The target is a DUF1878 domain-containing protein from Bacillales.

Target sequence: MREGLTLEEQIDYLDFRQRLLFHNSDFDRLIFDHDITREENSAISEVLATFRQRIENDEDVIGSQFEQAIYDAVPYVFGNYHFAESLAQNAHSEGRYEEVFETLYGNAPKFQHYMNNRD

Starting minibinder sequence: GKTLAERYKEELKREIEEVFKNSPYPYEEAENVLEKYKPKLKDWDDEFIYEFYKEFEAVIRKGREELQ

Predicted complex (target, then binder):
Amino acid sequence: MREGLTLEEQIDYLDFRQRLLFHNSDFDRLIFDHDITREENSAISEVLATFRQRIENDEDVIGSQFEQAIYDAVPYVFGNYHFAESLAQNAHSEGRYEEVFETLYGNAPKFQHYMNNRD
Amino acid sequence: GKTLAERYKEELKREIEEVFKNSPYPYEEAENVLEKYKPKLKDWDDEFIYEFYKEFEAVIRKGREELQ
């Protein structure tokens, strides 16, 4: 649960969590389990979109840059690189922003089992 | 005496627990249960709505954990 929210913000937060529970995708479960707010979820989506755009523009990108962008968007998860990796991976497995995970992490040894069995 | 609001919270809890115990589609049916109560919440103050949503989430989380 999140602290420091007004009553109205707490109601919105719980309403958002209900929607995550009902959809229950791997991405939604990750967002729920890390106590992410509706606004933070939107900021995460913006980071994914930004990195997609950078890749489409032939910019060089690496995982640490994505991870830092996630921390900047959601200070609450600062330093949790596993969370950032999981965001990209779960989006990929659901057919969203696929090139982001592939470019940033697709050649990493730890993800080769996933990459070999994706689809 | 229990108030009407307290009765709704107890009914919600019982209905959700039954859904997770017996339903092959617990998330869809839990959503249907909640949507039945949402129109009734209009007449309640924000503090009670907050407590109702907290109870709902607590019951769902327990159901999810028991399915794993």

All structures and shifts in binding described here are computed predictions, and none has been measured.

The first design makes the change Y50L in helix 3 of the binder, where the tyrosine lies against target residues L7, Q10, I11 and L14. The result is a poorer predicted binder than the starting design, so Y50 stays. Leucine reaches the same residues, and the contacts alone do not explain the loss. A broad ring may cover this largely hydrophobic stretch of target helix more fully than a branched side chain does.

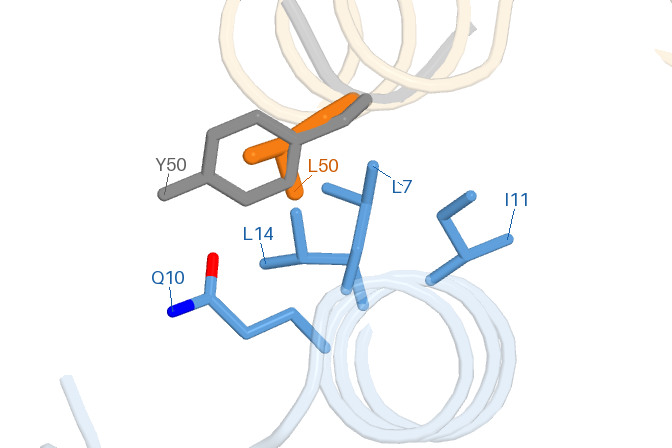
Y50L is shown with the old side chain in gray, the new one in orange, and target residues L7, Q10, I11 and L14 in blue. Here and below, any dashes link polar atoms that lie close in one sampled model; the text counts only contacts that most of the models share.

E47Y, in the same binder helix, replaces a glutamate that only grazes the target's L7. This design is a far poorer predicted binder and is dropped. It cannot be placed on the target with confidence, so there are no reliable new contacts from which to read a cause.

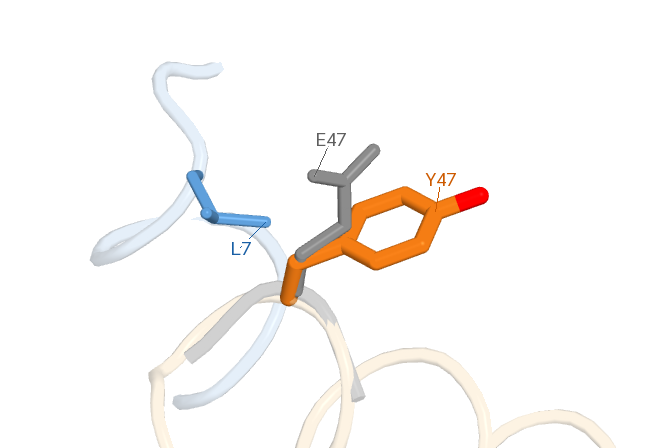
E47Y is overlaid on the earlier design's pose, beside target residue L7.

Further along helix 3, E57Y replaces a glutamate that rests against target residues R17 and F32 and forms a salt bridge with the arginine. The change gives a far poorer predicted binder, and E57 is retained. No dependable model of the complex emerges. A plausible cause is that neutral tyrosine cannot supply the negative charge that pairs with R17.

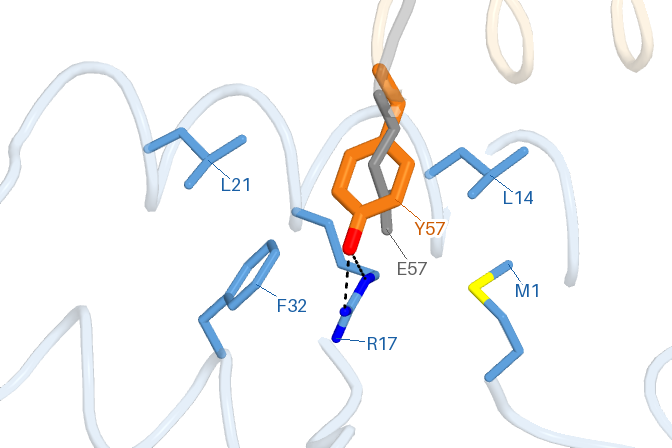
E57Y appears among target residues M1, L14, R17, L21 and F32.

E47M returns to the binder glutamate that brushes the target's L7. Predicted binding is about the same, and the starting sequence remains the best design so far. Methionine does settle against L7, but an added hydrophobic contact need not bring a gain. At the edge of an interface, it may bury too little surface to repay the cost of ordering a flexible side chain.

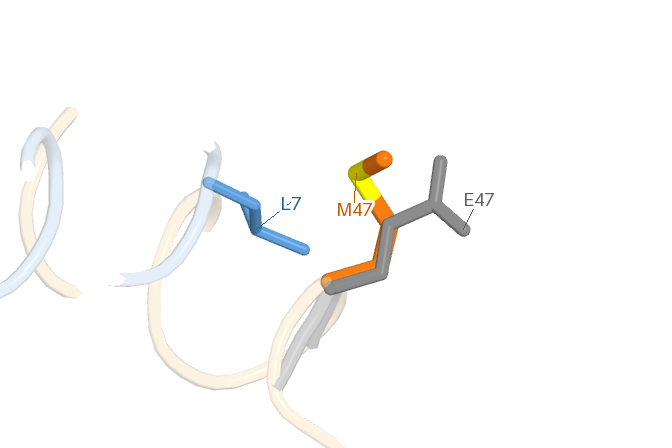
E47M is shown next to target residue L7.

R61L changes a helix 3 arginine that leans on the target's F32 and lies near the target's R17, another positive residue. This design is a far better predicted binder and becomes the best design so far, so R61L is carried forward. Leucine keeps the F32 contact without the charge. Elsewhere, binder Y27 meets target F22, while binder R64 leaves target L21. The gain probably comes from relieving repulsion with R17 while giving the phenyl ring a well-fitting nonpolar partner.

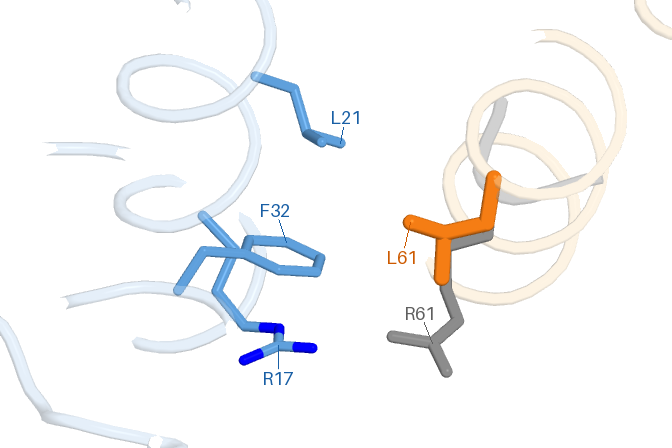
R61L is drawn with target residues R17, L21 and F32.

With L61 in place, E57Y is tried again, replacing the glutamate that pairs with target R17 and touches target F32. It is a far poorer predicted binder than the best design so far and is set aside. The tyrosine hydrogen bonds to R17 and lies against target R17, Q18, L21 and F32. Binder L61 and R64 also reach L21, while binder Y27 loses target N24. The wider contact apparently cannot make up for the missing salt bridge.

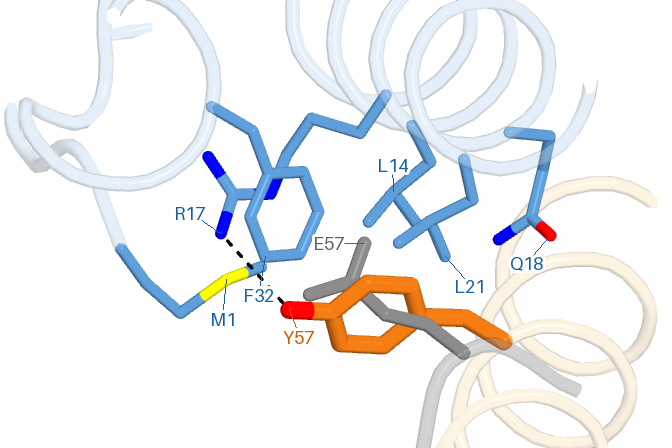
E57Y is shown with target residues including R17, Q18, L21 and F32.

Y50A removes the binder ring that covers target L7, Q10, I11 and L14. The design is a poorer predicted binder, and the tyrosine is kept. Alanine scarcely reaches any of these residues. Binder K54 now touches L14, but this seems too little to replace the surface that the ring buries.

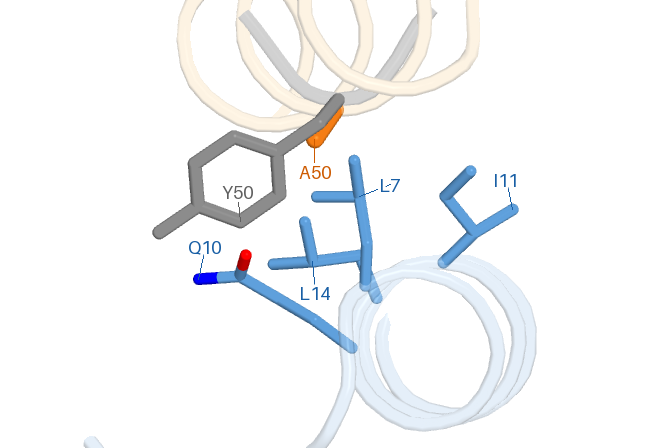
Y50A faces target residues L7, Q10, I11 and L14.

Y50L, now made alongside L61, replaces the same tyrosine over target L7, Q10, I11 and L14. A far poorer predicted binder results, and Y50 again stays. Leucine holds on to L7, Q10 and I11 but loses L14. Both replacements suggest that the ring suits this patch, although the contacts do not explain why leucine costs more here than the smaller alanine.

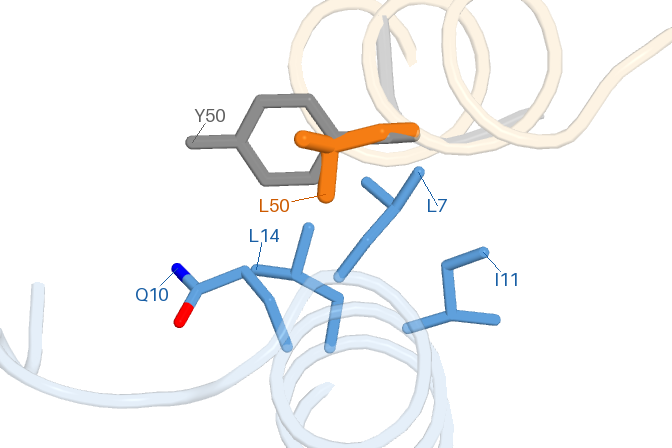
Y50L is seen against target residues L7, Q10, I11 and L14.

E57W puts tryptophan in place of the binder glutamate that bridges to target R17 and touches target F32. This is a far poorer predicted binder and goes no further. Its position on the target is uncertain. As with tyrosine, the lost charge pair is a likely cause, and the bulky ring may be an added burden.

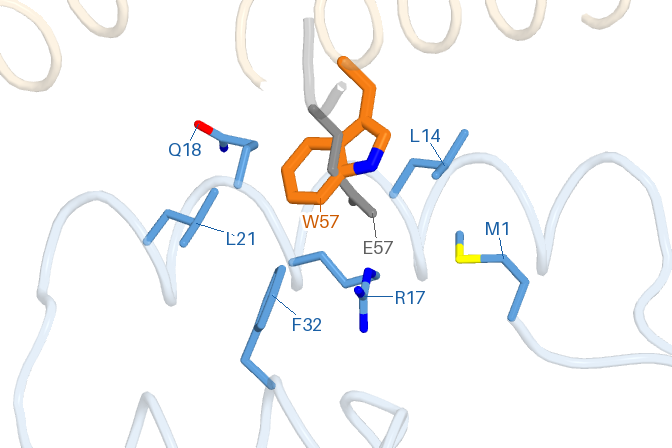
E57W is drawn with target residues including R17, Q18, L21 and F32.

E57R exchanges that same glutamate, next to target R17 and F32, for arginine. It too is a far poorer predicted binder and is discarded. No trustworthy bound arrangement is found, but the chemistry suggests a reason: reversing the charge would turn attraction to R17 into repulsion.

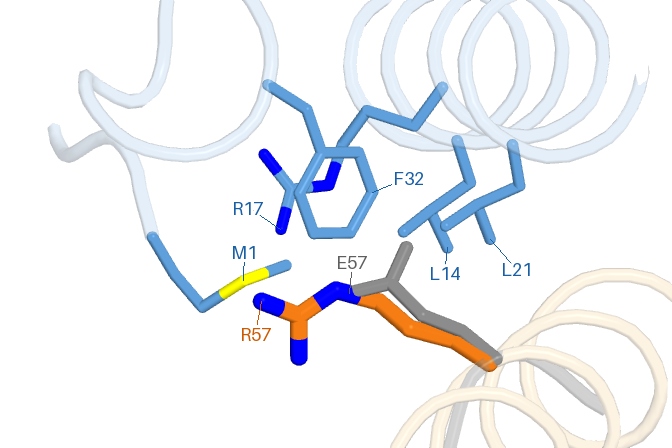
E57R is overlaid on the earlier design's pose, near target residues including R17, L21 and F32.

L61Y places an aromatic ring where the binder's leucine meets the target's F32. The design is a far poorer predicted binder, so L61 remains. Tyrosine still contacts F32, which leaves the drop without a clear explanation. Its larger, rigid ring or its polar hydroxyl may fit this spot less well than leucine's compact hydrocarbon.

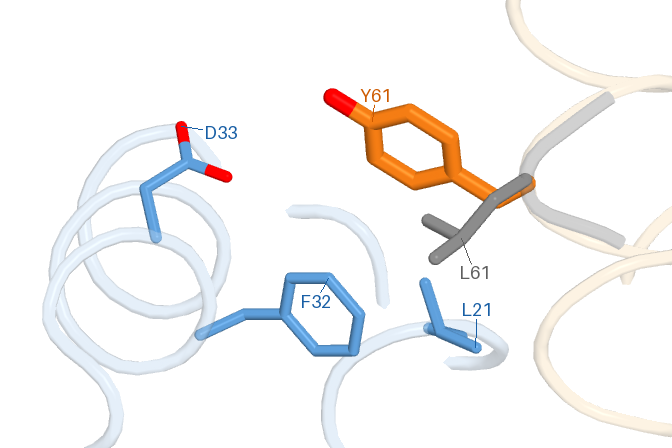
L61Y appears with target residues L21, F32 and D33.

L61D swaps the same leucine on target F32 for a negatively charged residue. This also yields a far poorer predicted binder and is not kept. Aspartate makes only glancing contact with target L21 and F32, although binder R64 regains L21. An acid might seem a good match for the nearby target R17, but the position appears to need nonpolar packing that a short, charged side chain cannot give.

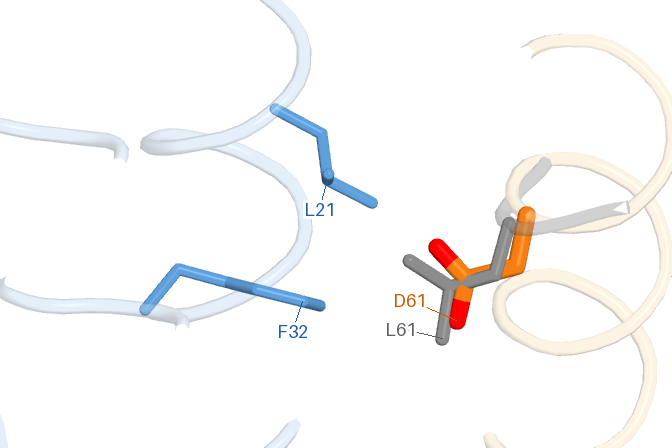
L61D is shown beside target residues L21 and F32.

E57F substitutes phenylalanine for the binder glutamate that touches target F32 and pairs with target R17. The outcome is a far poorer predicted binder, and E57 stays. The complex cannot be modelled reliably. Tyrosine, tryptophan, arginine and phenylalanine all remove the negative charge, which points to the salt bridge as the shared loss. All are also larger than glutamate, so size may contribute.

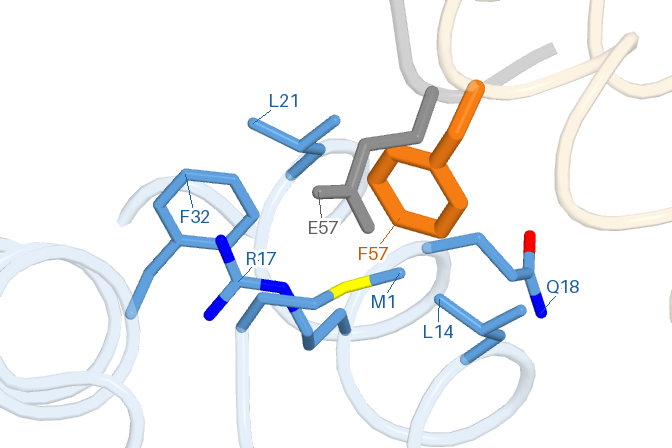
E57F sits among target residues including R17, Q18, L21 and F32.

I60M alters a helix 3 isoleucine that rests on the target's L21. This design is a better predicted binder and becomes the best design so far, carrying both R61L and I60M. Methionine keeps L21 and extends to target F22, while binder R64 comes to lie against target R29. The longer, unbranched side chain probably follows this hydrophobic surface more closely than isoleucine can.

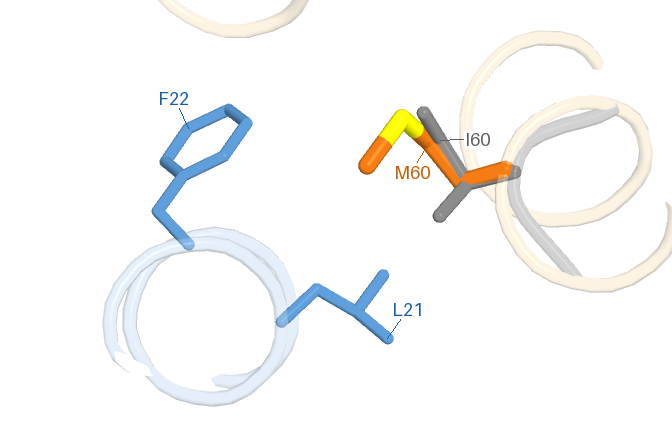
I60M is drawn with target residues L21 and F22.

Y53A trims a tyrosine in the middle of binder helix 3 that spans target I11, L14, D15 and Q18. Compared with the best design so far, it is a poorer predicted binder and is left behind. Alanine retains only L14, and the salt bridge between binder K38 and target D15 disappears. The ring likely does two jobs, covering the target helix and helping to hold a neighboring charge pair in place.

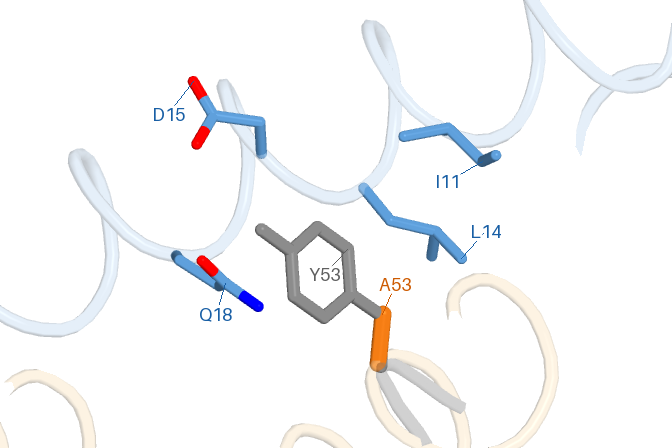
Y53A faces target residues I11, L14, D15 and Q18.

I49Y enlarges a helix 3 isoleucine that sits against the target's I11. The change makes a far poorer predicted binder, so I49 is retained. The new tyrosine touches I11, but binder Y50 and Y53 both lose that residue, and Y53 also loses target D15. The extra bulk seems to push its neighbors out of position, showing how a side chain can keep its own contact while spoiling others.

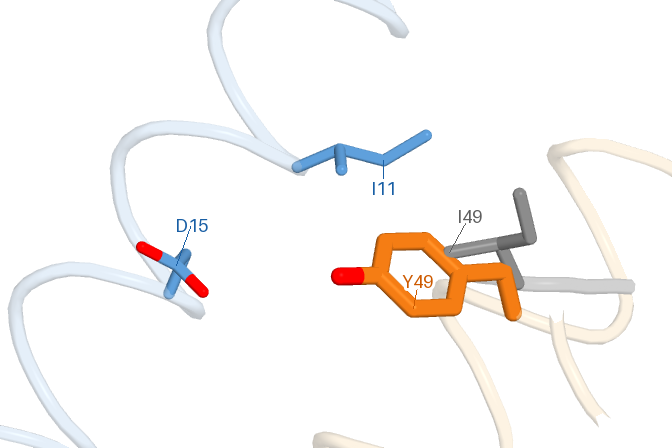
I49Y is shown with target residues I11 and D15.

D46H, near the start of binder helix 3, replaces an aspartate that touches target L7 and I11 and lies close to the target's negatively charged E8. The design is neither a clearly better nor a clearly poorer predicted binder, and D46 stays. Histidine contacts L7, E8 and I11 without the like-charge pairing. Binder A30 meets target F22, binder E35 forms a salt bridge with target R19, and binder Y53 hydrogen bonds to target D15. However, binder L34 loses target Q18, and binder R64 loses both its contact with target R29 and its salt bridge to target D33. These gains and losses may roughly cancel.

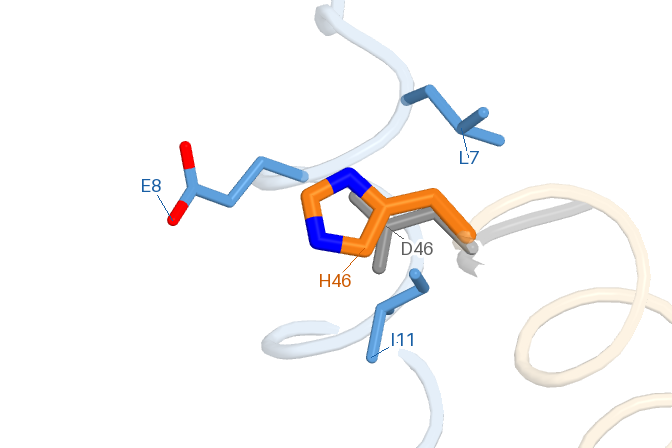
D46H appears beside target residues L7, E8 and I11.

F56S puts serine in place of a helix 3 phenylalanine that lies against target Q18 and F22. It is a far poorer predicted binder and is not adopted. Serine only skims Q18 and no longer reaches F22. Binder E57 stops packing against target R17, and binder R64 loses its salt bridge to target D33. New hydrogen bonds join binder K38 to target Q18 and binder Y53 to target D15, and binder L61 reaches target L21. These apparently cannot offset the gap left by the ring.

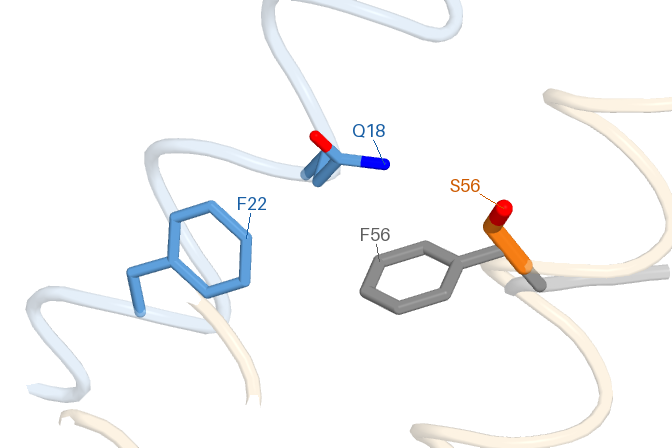
F56S is drawn with target residues Q18 and F22.

The best design overall combines R61L and I60M. It is a far better predicted binder than the starting design, and its interface is modelled with confidence.

Final sequence: GKTLAERYKEELKREIEEVFKNSPYPYEEAENVLEKYKPKLKDWDDEFIYEFYKEFEAVMLKGREELQ

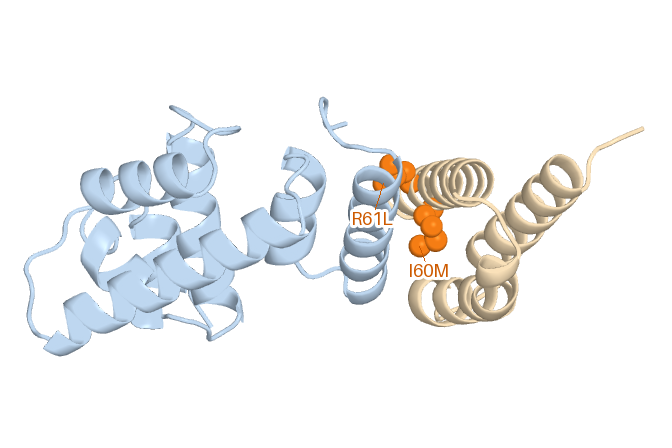
The whole final complex is shown with the target in pale blue, the binder in pale orange, and the changed side chains, M60 and L61, as orange spheres.

The predictions favor a binder that lays helix 3 along the target's helical surface, with large side chains over the stretch from target L7 to F22. Binder Y50 covers target L7, Q10, I11 and L14, binder Y53 continues over I11, L14, D15 and Q18, and binder F56 meets Q18 and F22. Aromatic rings are favored at all three over the smaller residues tried, while binder position 49 does better with compact isoleucine than with tyrosine. Helix 2 supports this face through contacts that no change tests directly: binder E31 and L34 touch target F22, and binder K38 pairs with target D15.

Around the target's R17, L21, F22 and F32, the predictions favor glutamate at binder position 57 for the salt bridge, flexible methionine at 60 to span L21 and F22, and uncharged, medium-sized leucine at 61 against F32. They argue against trading E57 for an aromatic or positive residue, placing a charge or a tyrosine at 61, shrinking the central rings, or introducing tyrosine at 47 or 49. Extra contacts at the edge, as with D46H and E47M, leave predicted binding about where it is.